The starting design was a 72-residue minibinder made of one strand, four helices and their connecting loops, modelled against a single-stranded DNA-binding protein from Lactobacillaceae. All binding outcomes and structures described here came from computation, not from measurement.

Target sequence: MQINHHVGRLVRDVNFTVRGENEIKIAYFKLAINDLKDGKATYIDYVAFNRTAELIRDYLTDVGQVVEVEFVMRNHNYTDKSTGQKIYAMQNQVTQFRIYKSNQSSKNPAVQTQIADSKNSEVTDNDLPPYPDFNSNAFEYVEG

Starting design: SDYVVYTFNGADDDDADDDADDDDAPDFLDSAEGQAEYNAFFATPSPNEEKFAGRFDEDFREILELIRRRRS

Predicted starting complex, target first:
């Protein structure tokens, strides 16, 4: 049984690709995990497949945005082509992620307030995510 | 500040076709092309490391507090 949960900031654009005859969708991304109070981040690599990869492609679009990931560590063993050595490595396979957007008080709060506190409900459970404006200027919400 | 949480769960489709998925994905990453792609992406230095070294700031701490309350 694994319980794996990280929170960090996206450090570069997600790399998304489709591979193989089964059209496996793969997203690669890296987070800066800042657990060390000396100001250094730990950089951790993640992969996602298929539907999760598509969602990451579509919504992890702003370098520096805070993201929460749940993942499974799986063996990633391969033969290094340059040395012929077998490599025994791990990969972090994302199963779920969350993004946090500041809810500004500049608008009427009664019109558009959704509180993401302890008993949060997902914004779009049965459908695709709500909107793609994360591409444009969503980073402005971190100033809140 | 209040936060809206957007939850994305690709594995929420607990369909039977997903059970073969993991075998195909490791096969690609074990291939010469997948290995080169993986290493090239993750071996490249992050140009934004300095931007985030000091960004353990108020909004990040607030989000961590929300997460911690949810999981406790």
């Amino acid at each position: 049984m694994q319980i794996n949960h990280h929170v960090g900031r996206l450090v570069r654009d997600v790399n998304f690709t489709v591979r193989g005859e089964n059209e496996i969708k793969i997203a690669y991304f890296k987070l800066a995990i800042n657990d060390l109070k000396d100001g250094k981040a730990t950089y951790i690599d993640y992969v996602a497949f298929n539907r999760t990869a598509e969602l990451i492609r579509d919504y992890l679009t702003d370098v520096g945005q805070v993201v929460e990931v749940e993942f499974v560590m799986r063996n990633h063993n391969y033969t290094d082509k340059s040395t012929g050595q077998k490599i025994y490595a791990m990969q972090n396979q994302v199963t779920q992620f969350r993004i946090y957007k500041s809810n500004q008080s500049s608008k009427n709060p009664a019109v558009q307030t959704q509180i993401a506190d302890s008993k949060n409900s997902e914004v779009t459970d049965n459908d695709l995510p709500p909107y793609p404006d994360f591409n444009s200027n969503a980073f402005e919400y971190v100033e809140g | 500040s209040d936060y809206v949480v957007y939850t994305f769960n690709g594995a929420d489709d607990d369909d039977a076709d997903d059970d073969a998925d993991d075998d195909d994905a490791p096969d690609f990453l074990d291939s010469a092309e997948g290995q080169a792609e993986y290493n090239a992406f993750f071996a490249t230095p992050s140009p934004n490391e300095e931007k985030f070294a000091g960004r353990f700031d108020e909004d990040f701490r607030e989000i961590l507090e929300l997460i911690r309350r949810r999981r406790s």

The binder's strand paired with the target's through backbone hydrogen bonds to F97, I99 and K101. Its first two helices lay over the target face bearing R19, Y28 and F49, its third passed target V11 and V63, and its fourth covered target H5, V7 and V66. Each candidate carried a few swaps made on the template, the best design so far, and was compared with it.

## Candidate 1: positions 22 and 39

With D22E and N39L, predicted binding was about the same. Binder D22, in a loop, had only grazed target R74 and Q93, and N39 in helix 2 had only brushed target Y78. The candidate could not be placed confidently, so its new contacts were unknown.

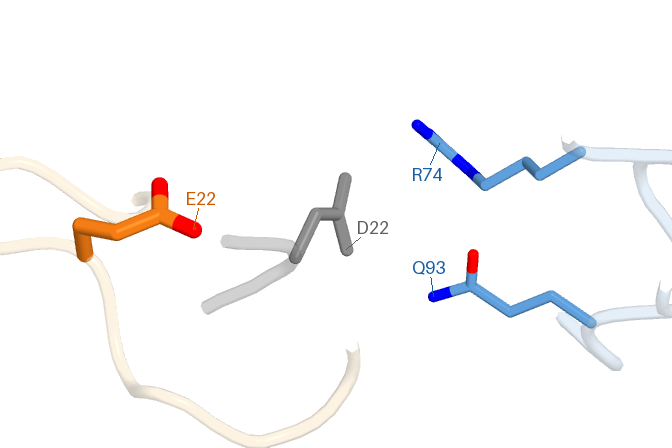
D22E near target R74 and Q93, with the variant laid onto the earlier pose; the old side chain is gray, the new one orange and target residues blue. The close-ups each come from a single predicted structure, whose polar contacts are dashed; some don't hold up in repeat predictions, and the text doesn't count them.

## Candidate 2: positions 2, 6 and 61

D2T, Y6F and R61L left predicted binding essentially unchanged. Binder positions 2 and 6 kept their backbone hydrogen bonds to target N103 and I99, which need no particular side chain. F6 lost the tyrosine's contact with target Y131, while L61 in helix 4 hardly reached the target.

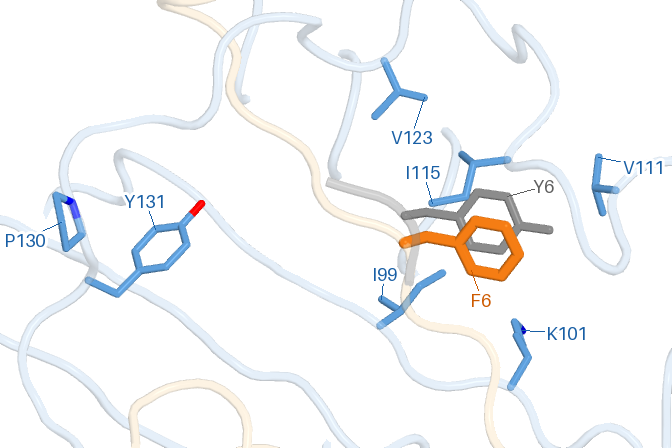
Y6F with target I99, K101 and Y131.

## Candidate 3: positions 30 and 71

The candidate carrying D30A and R71L was predicted to bind about as tightly as the template. Position 30 in helix 1 only skimmed target H76, N77 and Y78, before and after. In helix 4, leucine gave up the arginine's hydrogen bond to target H5 but still rested against that ring.

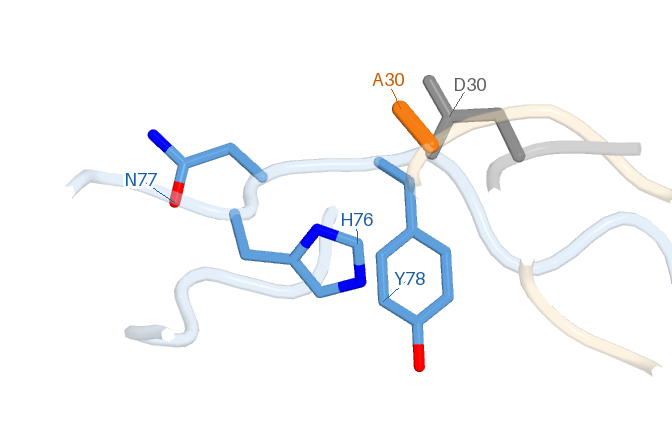
D30A with target H76, N77 and Y78.

## Candidate 4: positions 22, 29 and 38

D22I, L29I and Y38R made little difference to predicted binding. Besides the peripheral loop position 22, these swaps altered binder L29, which had lain against target Y28 and F49, and binder Y38, against target Y28 and V47. No reliable pose emerged to show how the replacements fitted.

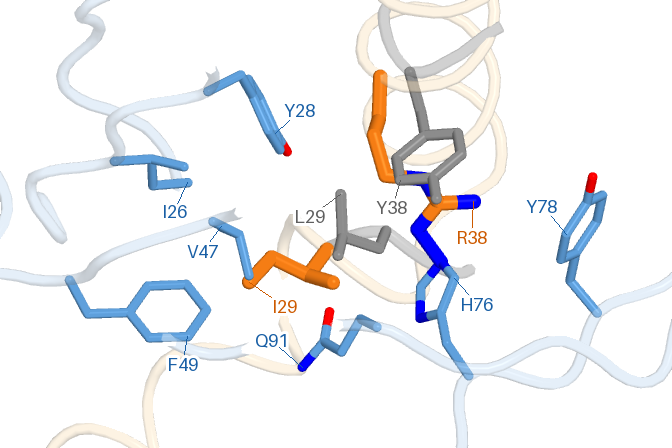
L29I and Y38R with target Y28, V47 and F49.

## Candidate 5: positions 9 and 71

After N9A and R71K, predicted binding again stayed level. Binder N9, just past the strand, had hydrogen-bonded to target Q96, as R71 had to target H5. An alanine side chain cannot form such a bond, but the pose was too uncertain to interpret.

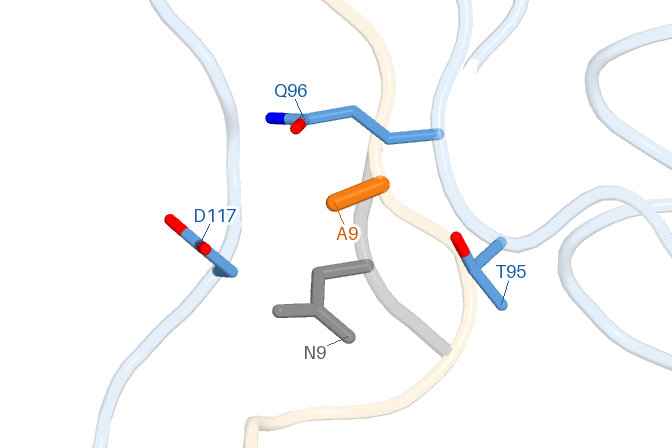
N9A with target T95 and Q96.

## Candidate 6: positions 63 and 71

I63V with R71L was predicted to bind no more tightly or weakly than the template. The pose shifted, yet the smaller valine in helix 4 still met target V66 and Y100, and L71 still met target H5. The starting design remained the template.

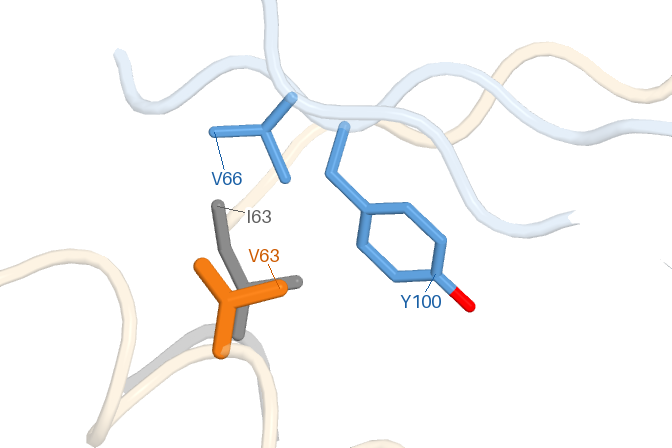
I63V with target V66 and Y100.

## Candidate 7: positions 67 and 71

The I67V and R71L candidate was predicted to bind more tightly. V67 kept the isoleucine's partners, target V7, E68 and Y100, and L71 leaned on target H5 without a hydrogen bond. Elsewhere, binder P26 gained contact with target F49. R71L had brought no gain in other pairings, which hinted at V67 or the combination, though the contacts offered no clear cause. Both swaps entered the template.

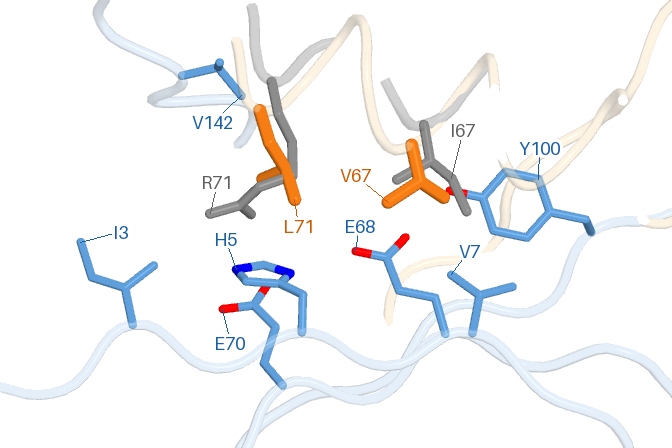
I67V and R71L with target H5, V7, E68 and Y100.

## Candidate 8: positions 25, 28 and 60

Tighter binding was predicted for A25G, F28W and F60L. In helix 1, glycine largely gave up the alanine's contact with target F49, while the larger W28 added target I24 to the phenylalanine's partners, R19 and I26. In helix 4, L60 kept target N34 and V66 but let go of V7 and G8. Binder Y38 also reached target Q91, and binder F56 reached target L36. The tryptophan's broader surface may have helped, but no swap was tested alone. All three were carried forward.

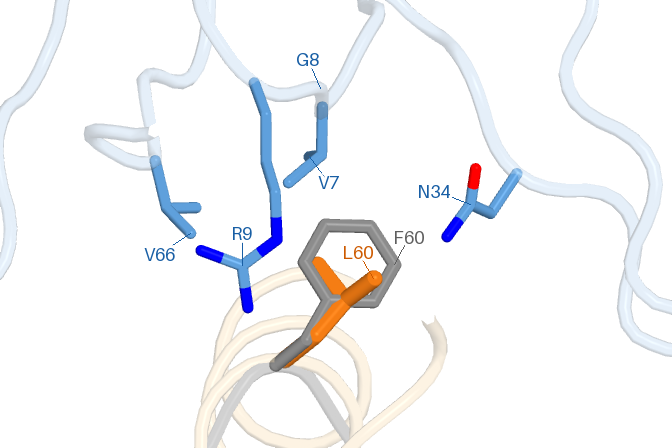
F60L with target V7, G8, N34 and V66.

## Candidate 9: positions 26 and 38

P26N and Y38G produced no clear change in predicted binding. Binder position 26 moved from target F49 and R74 to I24, and removing the ring at 38 left only a faint contact with target Y28. The pose shifted, and new contacts, including a salt bridge from binder E33 to target K81, may have offset the losses.

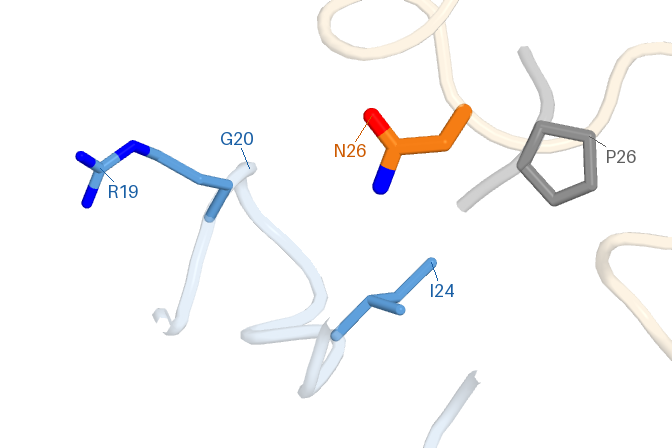
P26N with target R19, G20 and I24, the old binder laid onto the new pose.

## Candidate 10: positions 29 and 70

With L29A and R70F, the binder was predicted to bind more weakly. Binder L29 had spanned target Y28, V47 and F49, whereas the short alanine reached only F49. In helix 4, R70 had formed a salt bridge with target E68, despite the like charge of target R98 nearby; phenylalanine merely brushed target Y100. Losing either the hydrophobic cover or the charge pair could explain the result, and the template stood.

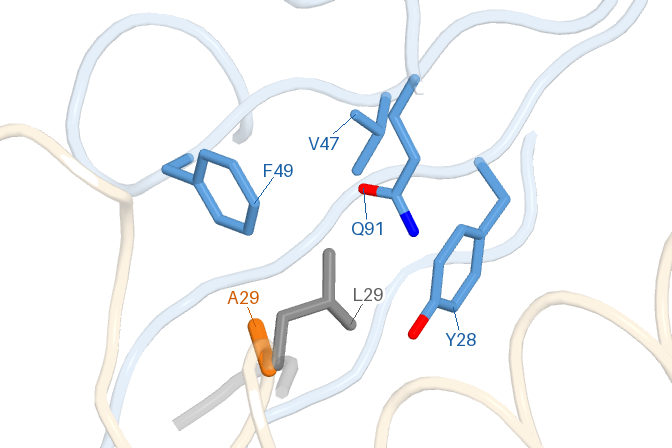
L29A with target Y28, V47 and F49.

## Candidate 11: positions 25 and 71

G25A and L71R restored two starting residues, and the candidate was predicted to bind more weakly. A25 settled against target I24 and F49, which glycine had scarcely touched, and R71 regained its hydrogen bond to target H5. Binder F56 lost target L36, but the contacts did not really explain the decline. Added contacts alone did not make a better design.

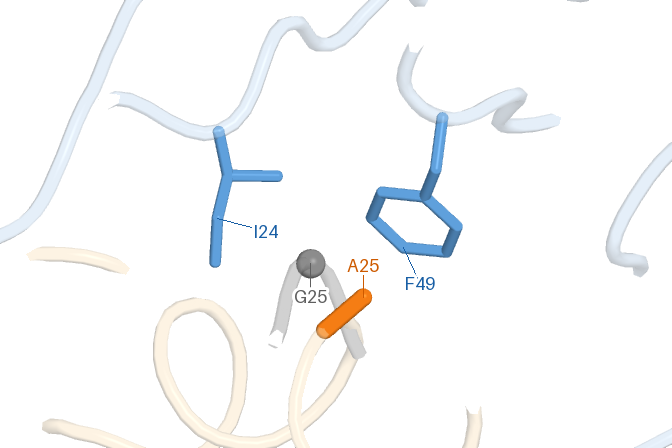
G25A with target I24 and F49.

## Candidate 12: positions 10 and 42

Weaker binding was predicted for G10D with F42N. Loop position 10 stayed marginal, near target T52 and T95. In helix 2, F42 had lain against target Y28, F29 and D45, and asparagine retained only D45. A small polar side chain probably covered that aromatic surface poorly, though replacing a flexible glycine could also have cost something.

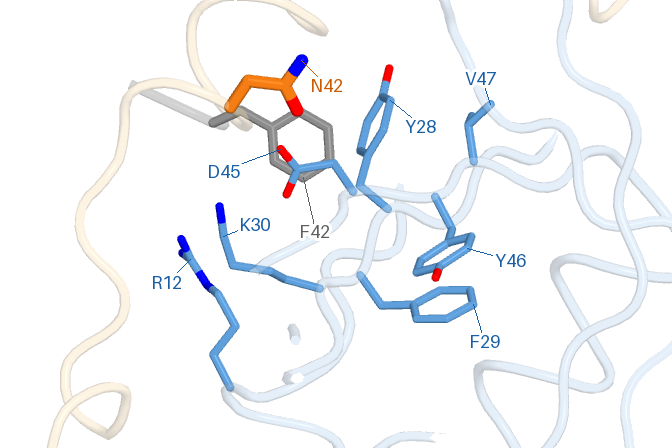
F42N with target Y28, F29 and D45.

## Candidate 13: positions 8, 41 and 63

The F8P, F41Y and I63Y candidate was predicted to bind more weakly. Binder F8 had nestled among target L55, Y59, F97 and I99, with a backbone hydrogen bond to F97. Proline, which lacks a backbone NH, lost all this and lay against target R51. The pose shifted, and the strand's other end lost its bond to target N103. Y41 kept target N15 and Y28 but lost R12, while Y63 kept target V66 and Y100. Disrupted strand pairing seemed the likeliest cause.

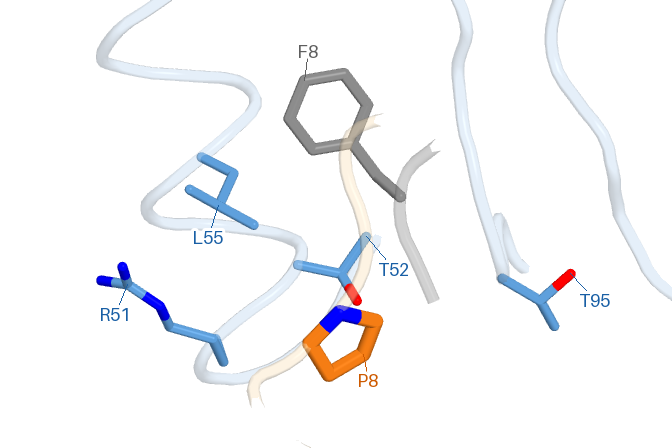
F8P with target R51, T52, L55 and T95, the old binder laid onto the new pose.

## Candidate 14: positions 2 and 4

D2N and V4T gave a candidate predicted to bind more tightly. N2 and T4 kept the backbone hydrogen bonds to target N103 and K101. Farther away, binder F42 gained target K30 and binder E50 gained target Y43, while binder Y38 lost target Q91 and binder F41 lost target R12. Threonine suits an exposed strand, being branched like valine but polar, although the local contacts did not explain the gain. This became the template.

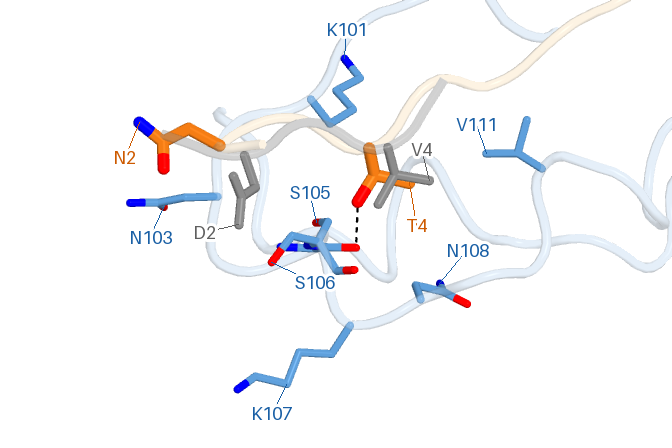
V4T and D2N with target K101 and N103.

## Candidate 15: positions 25 and 44

For G25M and T44W, the prediction was weaker binding. M25 only grazed target R74 and Q91. In the loop after helix 2, W44 lay against target R12, Y131 and P132 but lost the threonine's backbone hydrogen bond to R12. The pose shifted and helix 1 lost contacts with target I24, Y28 and R74, suggesting that the added bulk unseated it.

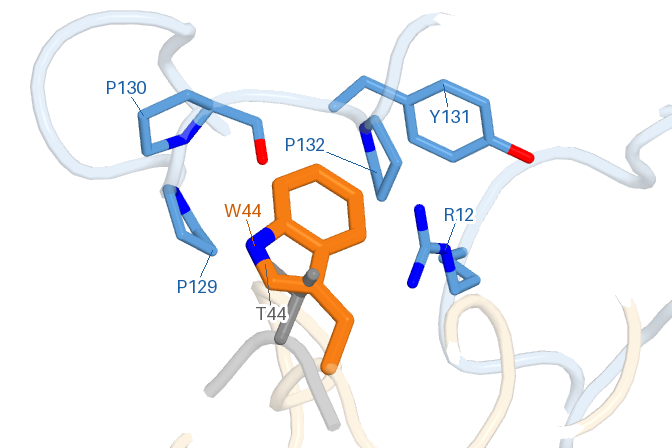
T44W with target R12, Y131 and P132.

## Candidate 16: positions 3 and 41

Y3D with F41D was predicted to bind far more weakly. Binder Y3 had covered target Y100, K101 and S102, and binder F41 had covered target N15 and Y28. No dependable pose was found. Aspartate is short and costly to bury, so it plausibly could not stand in for one or both rings.

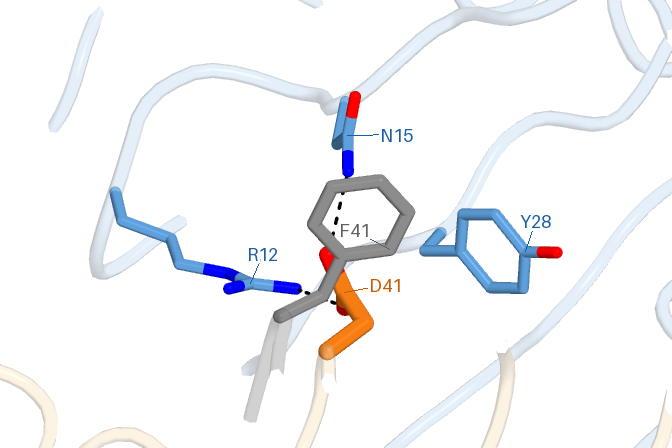
F41D with target R12, N15 and Y28.

## Candidate 17: positions 30 and 70

Much weaker binding was predicted with D30E and R70W. In this template, binder D30 formed a salt bridge with target R74 and a hydrogen bond with target H76; the longer glutamate made neither. W70 lost the arginine's salt bridge to target E68 and hydrogen bond to target Y100. Both candidates with a ring at 70 fared poorly, whereas D30A had been tolerated in the starting design, which pointed to R70 without isolating it.

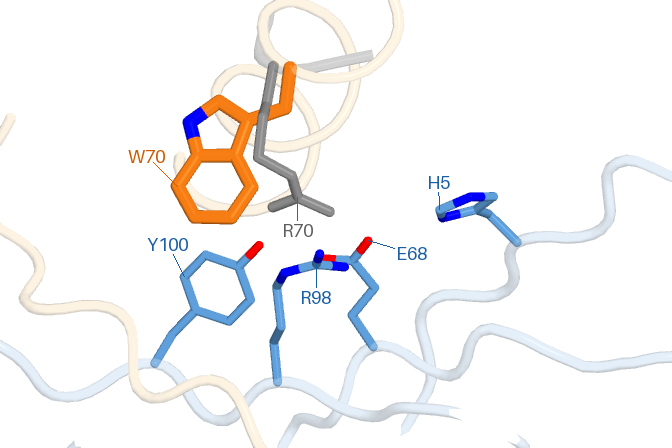
R70W with target E68, R98 and Y100.

## Candidate 18: positions 8 and 37

The candidate with F8Q and E37L was predicted to bind far more weakly. Q8 hydrogen-bonded to target T52 and T95, but left target L55, Y59 and I99 and lost the backbone bond to F97. In helix 2, L37 still touched target Y28, without the glutamate's hydrogen bond to it or salt bridge to target R19. The pose shifted. Each swap apparently mismatched its site, putting a polar group by a hydrophobic pocket and a hydrophobic one by a charge.

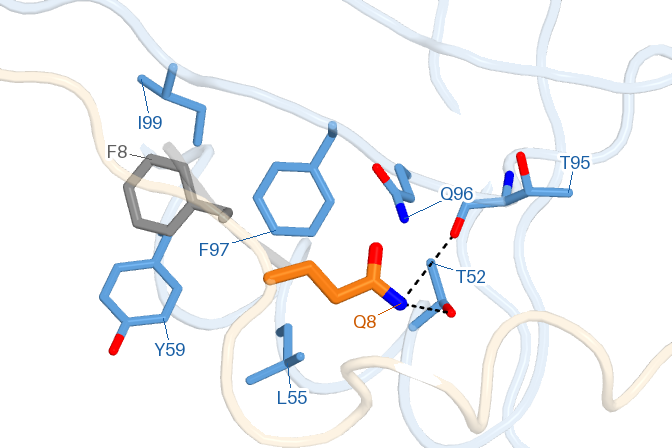
F8Q with target T52, L55, Y59, T95 and F97.

## Candidate 19: positions 3 and 52

With Y3W and F52Y, the candidate was predicted to bind more tightly. W3 offered a larger ring to the same target residues, Y100, K101 and S102. In helix 3, F52 had by then only skimmed target R9, whereas Y52 settled against target V63 and G64. Binder A53 gained contact with target R9, though binder R55 lost its backbone bond there. Either ring may have improved the fit, and both swaps were kept.

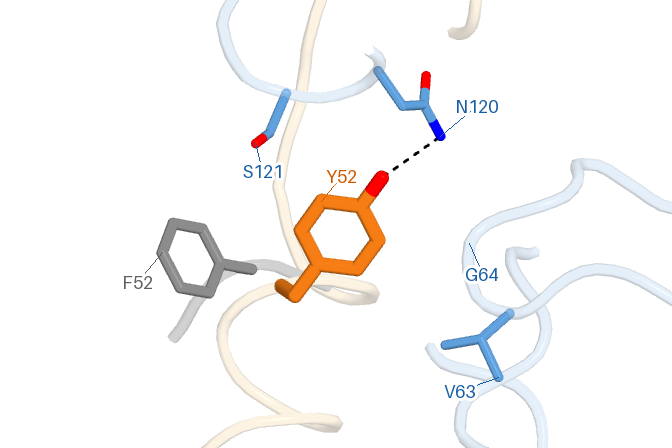
F52Y with target V63 and G64.

## The resulting design

Candidate 19 was the best overall, with a confidently modelled interface, and was predicted to bind far more tightly than the start. It carried D2N, Y3W, V4T, A25G, F28W, F52Y, F60L, I67V and R71L.

Final design: SNWTVYTFNGADDDDADDDADDDDGPDWLDSAEGQAEYNAFFATPSPNEEKYAGRFDEDLREILELVRRRLS

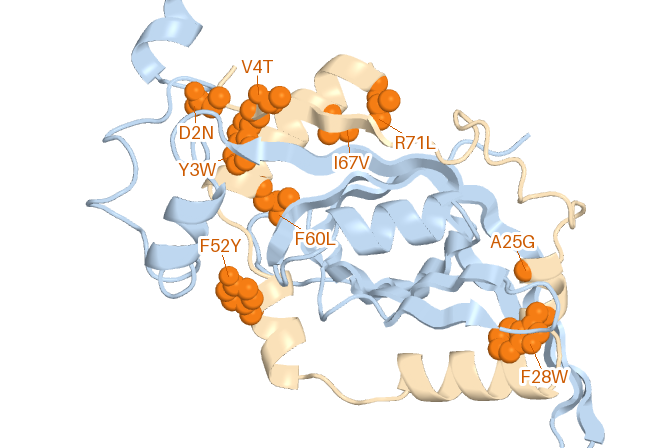
The final complex, with the target pale blue, the binder pale orange and side chains that differ from the start as orange spheres.

## What the target wanted

Because swaps always came in groups, the lessons for single positions were inferences. The predictions favored an intact binder strand paired with target F97 to K101, with a large aromatic at binder position 3 over target Y100 and phenylalanine at 8 among target L55, Y59 and I99.

Around target Y28, they favored rings at binder 41 and 42, a leucine-sized side chain at 29, and glutamate at 37 to pair with target R19. Glycine at 25 and tryptophan at 28 accompanied a gain, as did tyrosine at 52 against target V63. Along helix 4, they favored modest aliphatic side chains at 60, 63, 67 and 71 over target V66, V7 and H5, with arginine at 70 facing target E68.

The changes to avoid were proline in the strand, polar or charged replacements for the rings at 3, 8, 41 and 42, aromatics at 70, and extra bulk at 25 or 44.